# Mutating a minibinder against a Methanolobus N-hydrolase

The target, putative 2'-deoxynucleoside 5'-phosphate N-hydrolase 1 from Methanolobus: MKVFLSASIRGGRQMLSTYIEMCAYLQESGYQVPSWHVADPELEKTESLLTEQEIYIRDMEFLEKSDCMIAEVSTPSIGVGYEVCSALHRDMPVMCLYTPEANVSAMILGDERIICREYDSIGSMKKEIDDFLNSVNKP

The starting minibinder, 69 residues long: QPYYDYDPDDPAEVADYADDLFIEINHALYKLKAENGGEESDRLLARLRAAEDAGDLDALEDLYDRLFN

Modelled complex:
């Protein structure tokens, strides 16, 4: 099963260590993460050498090939919001994760199609990931 | 690894395997483009897109072998 991990790039990278933990946990759990570059510490350097069209096409192709989405939405990001909306239009299961102090948009919290889950530790984050992916895998 | 056991008689498993190859090749080619400039990587990206559009699993495997062997 392929899980699209969506996380802030241009909205800020202050939570990169969390994105690395999420991606590692998904991969260790046996899921493929087409968008694993979002957790790459070298991503901004690599992307600075690509055109905007190249980045867009790559990310949308990976989204289209994914079975579900997990988005970390604590850091506001236009790109994450765009990807969440795109996933919903493809009828993909979507979970959005955020920390207690995050100021998450009503466009996320108010959409009944999105599984919105707060986490306050890496442990509770992993639990929410497991619960979501178990629900997606059920026939 | 994209080279894994799958059921070649199951169309869904074939599609998943092809998608895994596409994703790996795509990551490698964009990394190559970022490191070395665009001329060779753009030719190989065009081959990747042609293979994807045609559903040509052999072409995807040839590209994978070129990049990872």
């Amino acid at each position: 099963m392929k899980v699209f991990l969506s996380a802030s790039i241009r909205g800020g990278r202050q939570m990169l260590s969390t994105y690395i933990e999420m991606c590692a946990y998904l991969q260790e759990s046996g899921y493929q993460v087409p968008s694993w570059h979002v957790a790459d510490p070298e991503l901004e350097k690599t992307e600075s050498l690509l055109t905007e069209q190249e980045i867009y096409i790559r990310d949308m192709e990976f989204l289209e090939k994914s079975d579900c989405m997990i988005a970390e939405v604590s850091t506001p990001s236009i790109g994450v919001g765009y990807e969440v909306c795109s996933a919903l239009h493809r009828d993909m299961p979507v979970m959005c994760l955020y920390t207690p102090e995050a100021n998450v948009s009503a466009m996320i919290l108010g959409d009944e199609r999105i599984i919105c889950r707060e986490y306050d530790s890496i442990g509770s984050m992993k639990k929410e990931i497991d619960d979501f992916l178990n629900s997606v895998n059920k026939p | 690894q994209p080279y894994y056991d799958y059921d070649p008689d199951d169309p869904a498993e074939v599609a998943d395997y092809a998608d895994d190859l596409f994703i790996e090749i795509n990551h490698a080619l964009y990394k190559l483009k970022a490191e070395n400039g665009g001329e060779e990587s753009d030719r190989l990206l065009a081959r990747l897109r042609a293979a994807e559009d045609a559903g040509d699993l052999d072409a995807l495997e040839d590209l994978y072998d070129r990049l990872f062997n």

The target site combines nonpolar and aromatic residues (Pro34, Trp36, Leu49, Leu50, Phe62) with charged ones (Lys2, Glu54, Arg58, Glu61, Lys65). The binder meets it mainly through helix 1, with further contacts from helix 2. All structures and binding effects here are computed predictions, not experimental findings. Each mutant is compared with the parent sequence, meaning the best design so far.

## Salt bridges and the aromatic patch

Is the E52D mutant a stronger or weaker binder than the parent sequence?

Prediction: Stronger. Binder residue 52, on helix 2, forms a salt bridge with target Lys65 as either glutamate or aspartate. The shorter aspartate may hold that pairing with less flexibility to lose. E52D is carried forward.

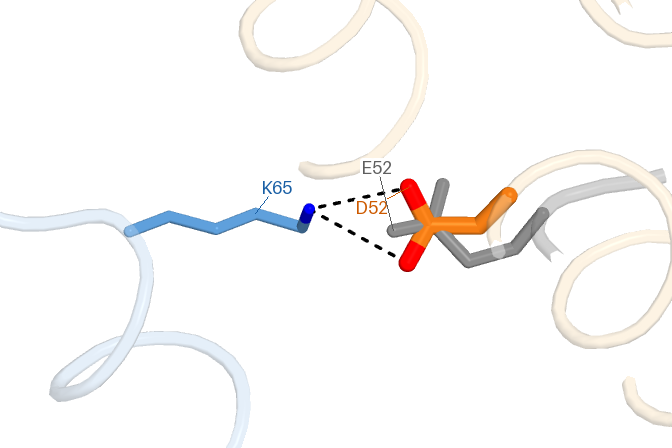
E52D beside target Lys65, with the old side chain gray, the new one orange and the target residue blue. In every panel, a dashed line is a polar contact in that particular model; the discussion ignores those that don't recur across predictions.

Would H27F be expected to raise or lower binding?

Prediction: Lower it, most likely by a lot. Binder His27, on helix 1, hydrogen-bonds to the target's Trp36 and Pro34 backbone while resting against Trp36, His37 and Phe62. Phenylalanine cannot form those bonds, which may be why the mutant cannot be reliably placed on the target.

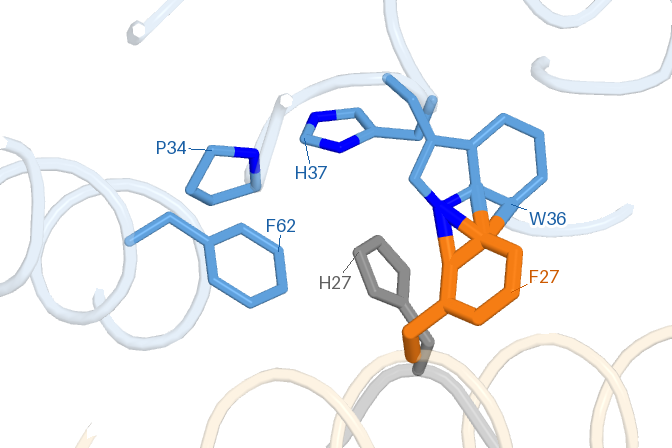
H27F with target Pro34, Trp36, His37 and Phe62.

Is K33M harmful or helpful?

Prediction: Neither, apparently. Binder Lys33, on helix 1, lies against target Leu50 and Glu54 and forms a salt bridge with the latter. Methionine keeps the packing without the charge, suggesting that this bridge is dispensable. The parent sequence retains lysine.

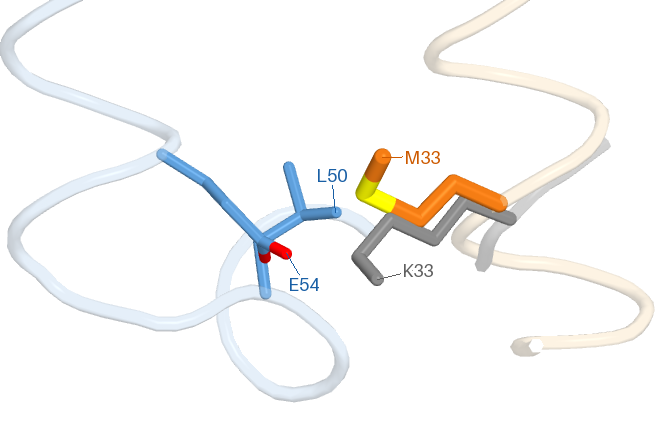
K33M with target Leu50 and Glu54.

## The middle of helix 1 and positions outside the site

After Y4R+V14A+N26L, does binding go down?

Prediction: No, it goes up. On binder helix 1, Asn26 hydrogen-bonds to target Glu61 and touches Phe62. Leucine trades that bond for packing against Arg58, Glu61 and Phe62, plausibly using the carbon stems of the charged side chains as a nonpolar surface. Binder positions 4 (loop) and 14 (helix 1) make no lasting target contact, though their contribution cannot be separated. All three mutations join the parent sequence.

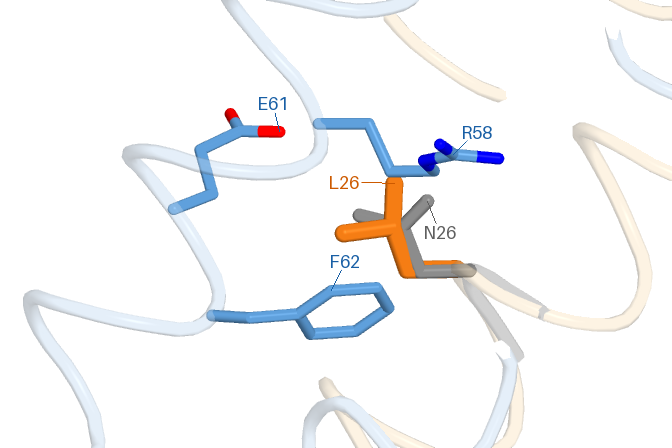
N26L with target Arg58, Glu61 and Phe62.

Is A15K+D53A+D65R likely to hurt the interaction?

Prediction: No, it should help. These binder positions, on helices 1, 2 and 3 respectively, have no persistent target contact before or after. Binder Arg49 now packs against its salt-bridge partner, target Glu61, but the contacts do not otherwise explain the gain. All three mutations are kept.

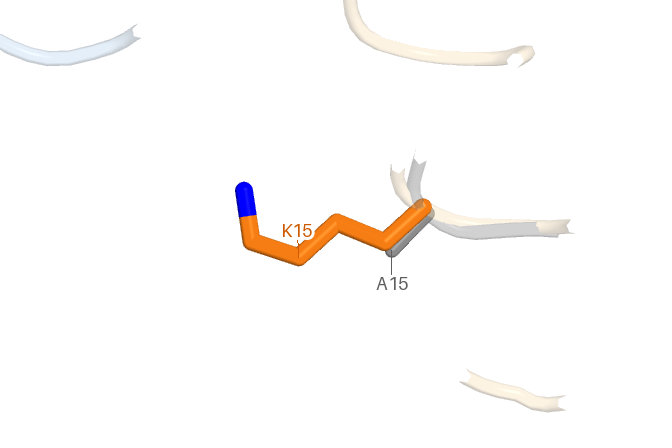
A15K, with no target residue near enough to draw.

## The leucine patch and the Lys65 side

What happens to binding in the Y30W+A34L+D52H mutant?

Prediction: It likely falls sharply. On binder helix 1, Trp30 loses the tyrosine's packing and backbone hydrogen bond with target Glu54, and Leu34 touches target Leu49 but no longer Leu50. Binder His52 meets target Lys65 without a salt bridge, and binder Asp19 loses its bridge there too. The bulkier residues may unseat the helix.

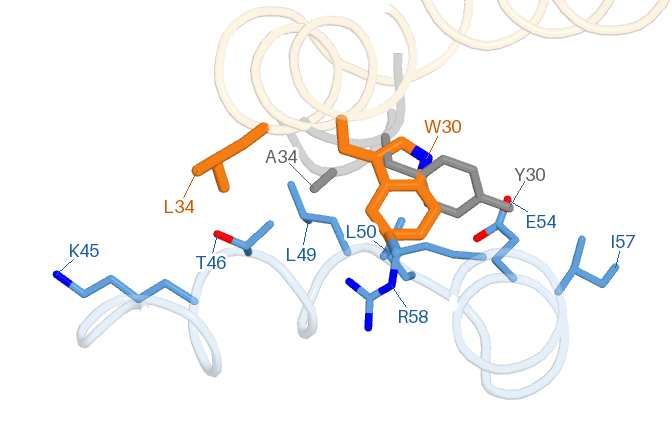
Y30W+A34L with target Leu49, Leu50, Glu54, Arg58 and neighbors.

Does F22W+K33L+A34R make a stronger or weaker binder?

Prediction: Much weaker. On helix 1, binder Trp22 adds target Phe62 to the phenylalanine's contacts with Glu61 and Lys65. However, binder Leu33 and Arg34 leave target Leu50, meeting Leu49 and Thr46 respectively, and binder positions 30 and 33 both lose target Glu54. This end of the helix appears to shift.

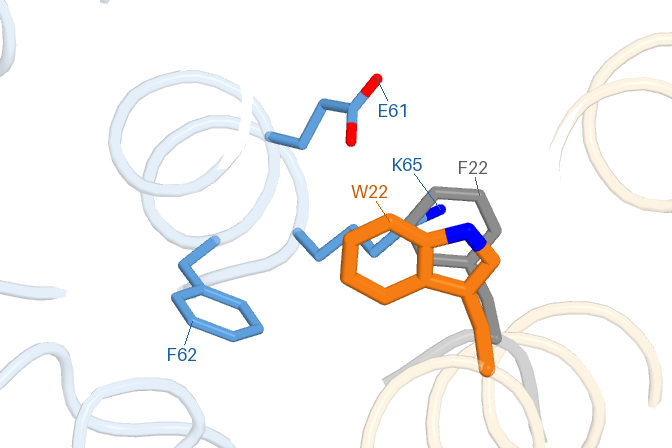
F22W with target Glu61, Phe62 and Lys65.

Relative to the parent sequence, would D19N+R49K+D52R raise or lower binding?

Prediction: Lower it greatly, most likely. In the parent sequence, binder Asp19 (helix 1) and Asp52 pair with target Lys65, and binder Arg49 (helix 2) with target Glu61. The mutant yields no dependable bound structure. Neutralizing one acid and making the other positive plausibly turns attraction to Lys65 into repulsion.

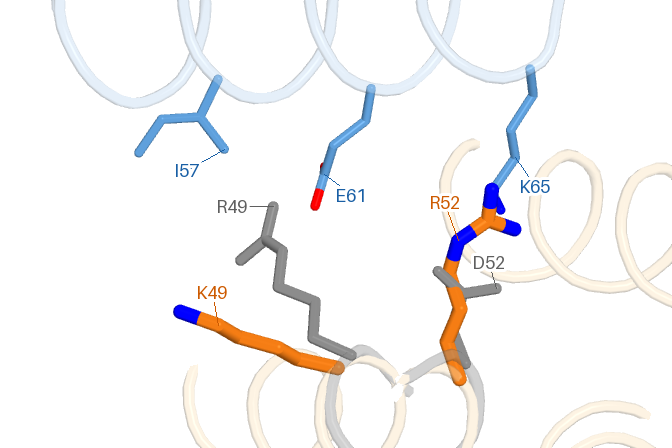
R49K+D52R laid onto the earlier design's pose, with target Ile57, Glu61 and Lys65.

## Helix 1 along Phe62 and Lys2

Is F22Q+I23N+L26I harmful or helpful?

Prediction: Very harmful, apparently. Binder Ile23 nestles among target Lys2, Pro34, Phe62 and Lys65, flanked by the binder's Phe22 and Leu26. The mutations make this nonpolar core more polar and change the branching at position 26. No convincing complex emerges, perhaps because amides are costly to bury without hydrogen-bond partners.

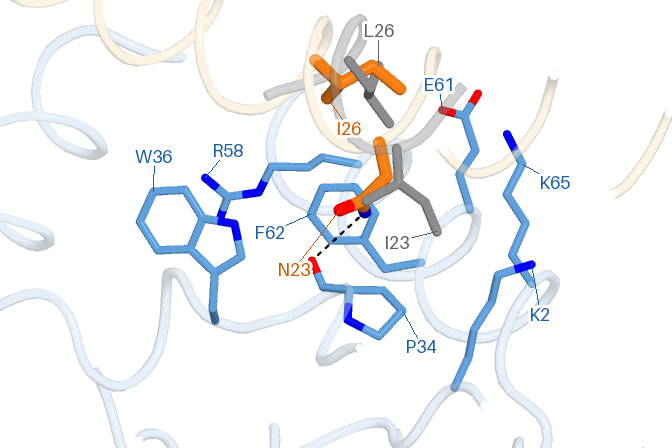
I23N+L26I with target Lys2, Pro34, Glu61, Phe62 and neighbors.

Does binding drop after D16G+D19E+K33E?

Prediction: Yes, steeply. On helix 1, binder Gly16 keeps a backbone hydrogen bond to target Lys2 but loses the aspartate's salt bridge. Binder Glu19 bridges to target Lys2 instead of Lys65, and binder Glu33 puts a negative charge beside target Glu54. That repulsion may cost more than the neutral methionine does, though its effect is not isolated.

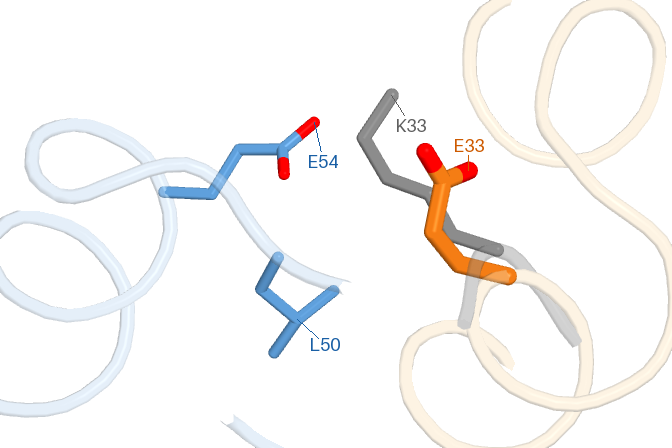
K33E with target Leu50 and Glu54.

Would D19F+D20L+I23V hurt the interaction with the target?

Prediction: Yes, it likely hurts badly. On helix 1, binder Asp19 pairs with target Lys65, while binder Asp20 pairs with target Lys2 and hydrogen-bonds to Gln32. Nonpolar side chains can do neither job, and valine may underfill the space left by binder Ile23. The mutant's placement is too uncertain to describe new contacts.

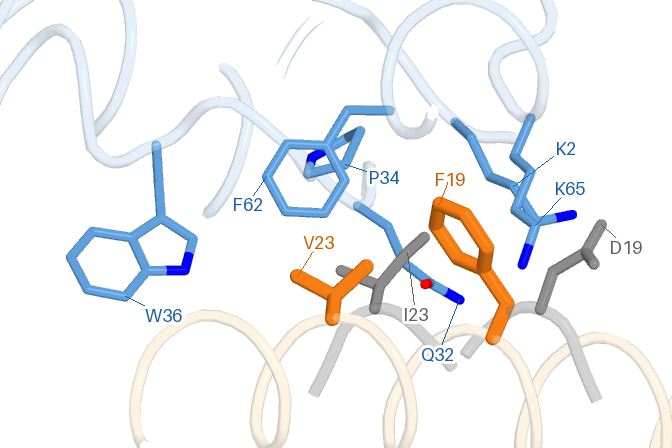
D19F+I23V with target Lys2, Gln32, Pro34, Trp36, Phe62 and Lys65.

What happens to binding with D20E+F22W+L26Q?

Prediction: It likely goes down. Binder Glu20 stays with target Gln32 but loses the Lys2 salt bridge, which binder Asp19 picks up. Binder Trp22 again reaches target Phe62. Binder Gln26 behaves like the original asparagine, hydrogen-bonding to target Glu61 and missing Arg58, which fits a preference for leucine here.

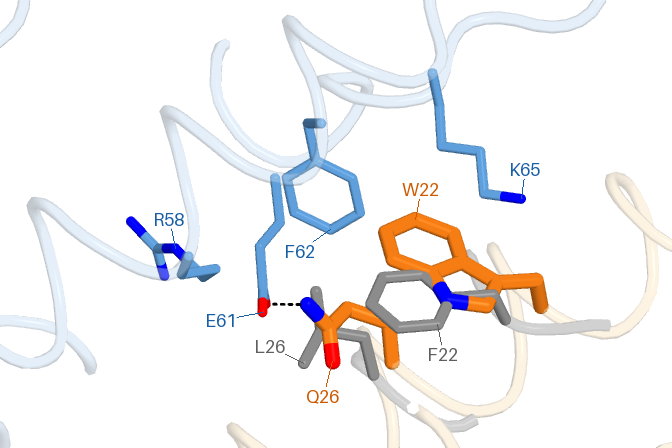
F22W+L26Q with target Arg58, Glu61, Phe62 and Lys65.

## The rims and center of the site

Is L26F+A34V+D52T stronger or weaker than the parent sequence?

Prediction: Weaker. Binder Val34 preserves the alanine's contacts with target Leu49 and Leu50, but binder Phe26 and Arg49 both lose packing against target Glu61. Binder Thr52 only grazes target Lys65. The missing salt bridge and a poorer fit around Glu61 could both contribute.

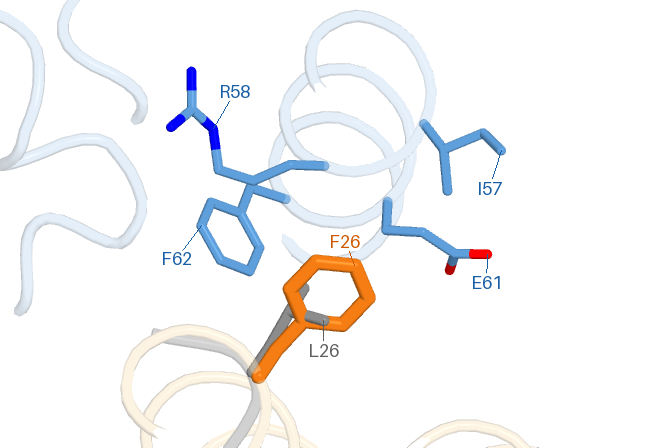
L26F with target Ile57, Arg58, Glu61 and Phe62.

Should K33R+A34R+D52G raise or lower binding?

Prediction: Lower it, probably by a wide margin. Binder Arg33 keeps the bridge to target Glu54, and binder Arg34 gains one to target Glu42 plus a hydrogen bond to Thr46. Yet both leave target Leu50, binder Gly52 lets go of target Lys65, and binder Tyr30 loses its bond to the Glu54 backbone. New polar contacts at the rim seem a poor trade, and glycine may also loosen helix 2.

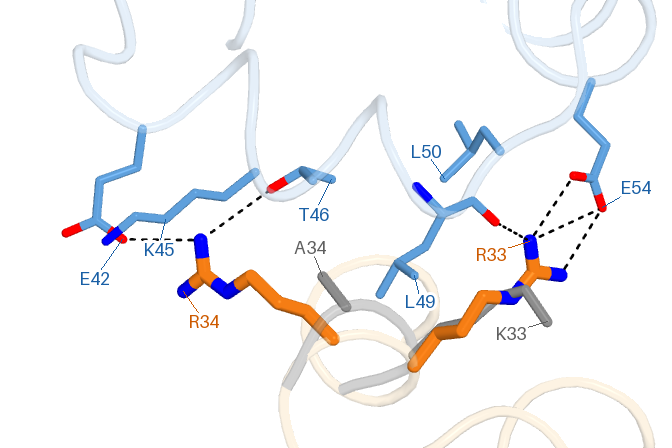
K33R+A34R with target Glu42, Thr46, Leu49, Glu54 and neighbors, the old binder laid onto the new pose.

Does D16Y+L26D+A34W harm or help?

Prediction: It apparently does serious harm. Binder Tyr16 exchanges the Lys2 salt bridge for hydrogen bonds to target Asp67 and the Met1 and Lys2 backbone. Binder Asp26 sets like charge against target Glu61 where leucine supplies packing. Binder Trp34 reaches target Lys45 and Thr46 while binder Tyr30 loses target Glu54, again suggesting that bulk displaces this end.

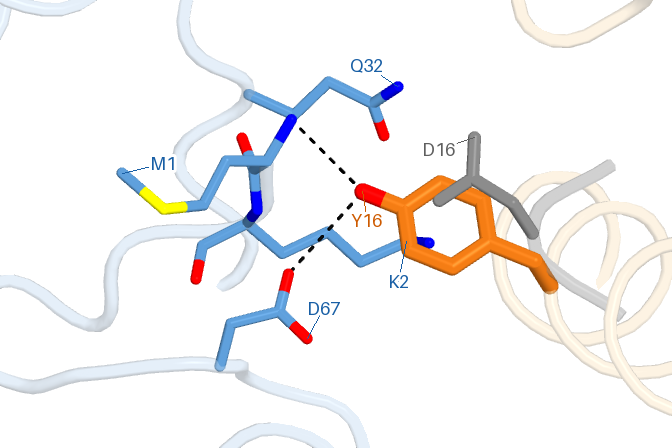
D16Y with target Met1, Lys2, Gln32 and Asp67.

After D20S+H27F+R49F, does binding go down?

Prediction: Yes, a long way. Binder Ser20 hydrogen-bonds to target Lys2 and Gln32, and binder Phe49 lies against target Ile57 and Glu61, but both positions lose their salt bridges. Binder Phe27 still touches target Trp36 and Phe62 without the histidine's hydrogen bonds, consistent with the loss from H27F alone.

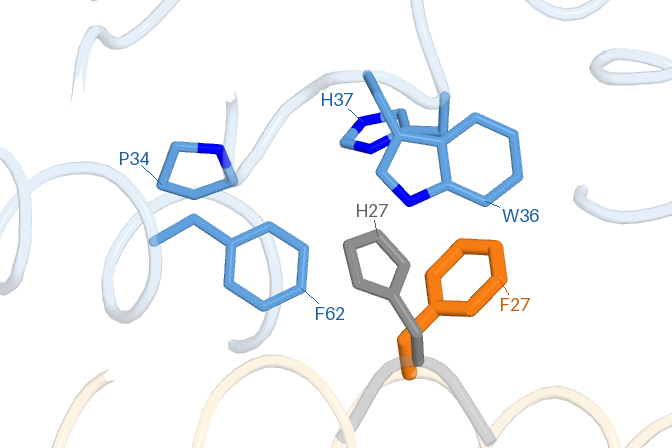
H27F beside target Pro34, Trp36, His37 and Phe62.

## The whole interface

The best design carries Y4R+V14A+A15K+N26L+E52D+D53A+D65R. It is predicted to bind far better than the starting design, with a confidently modelled interface.

Its sequence: QPYRDYDPDDPAEAKDYADDLFIEILHALYKLKAENGGEESDRLLARLRAADAAGDLDALEDLYRRLFN

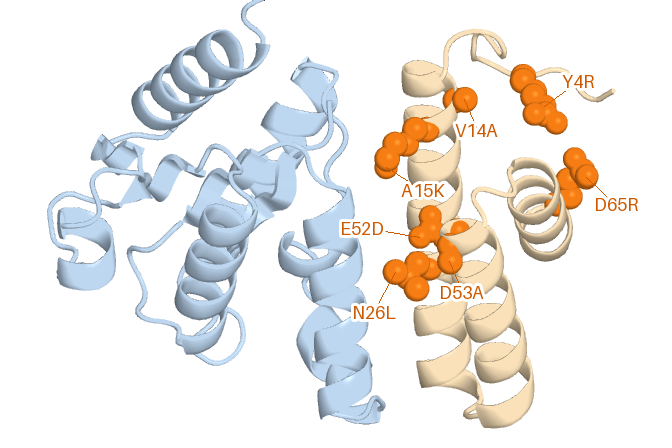
The final complex, with the target pale blue, the binder pale orange and side chains that differ from the start as orange spheres.

The predictions favor a nonpolar core on binder helix 1, with Phe22, Ile23 and Leu26 covering target Phe62 and nearby side-chain stems. Beside it, binder His27 supplies a ring that also hydrogen-bonds, and phenylalanine is a poor substitute. At the target's Leu49, Leu50 and Glu54, they favor binder Tyr30, a small Ala34 and a long side chain at position 33, either lysine or methionine.

Around that core, they favor complementary charges: binder Asp16 and Asp20 for target Lys2, binder Asp19 and Asp52 for target Lys65, and binder Arg49 for target Glu61. The preferences at positions 27 and 52 and the tolerance at 33 rest on single mutations, while the rest are inferred from combinations. On that evidence, the predictions argue against polar residues in the core, bulk at position 34, acids facing target Glu54 or Glu61, and removal of the aspartates that meet the target's lysines.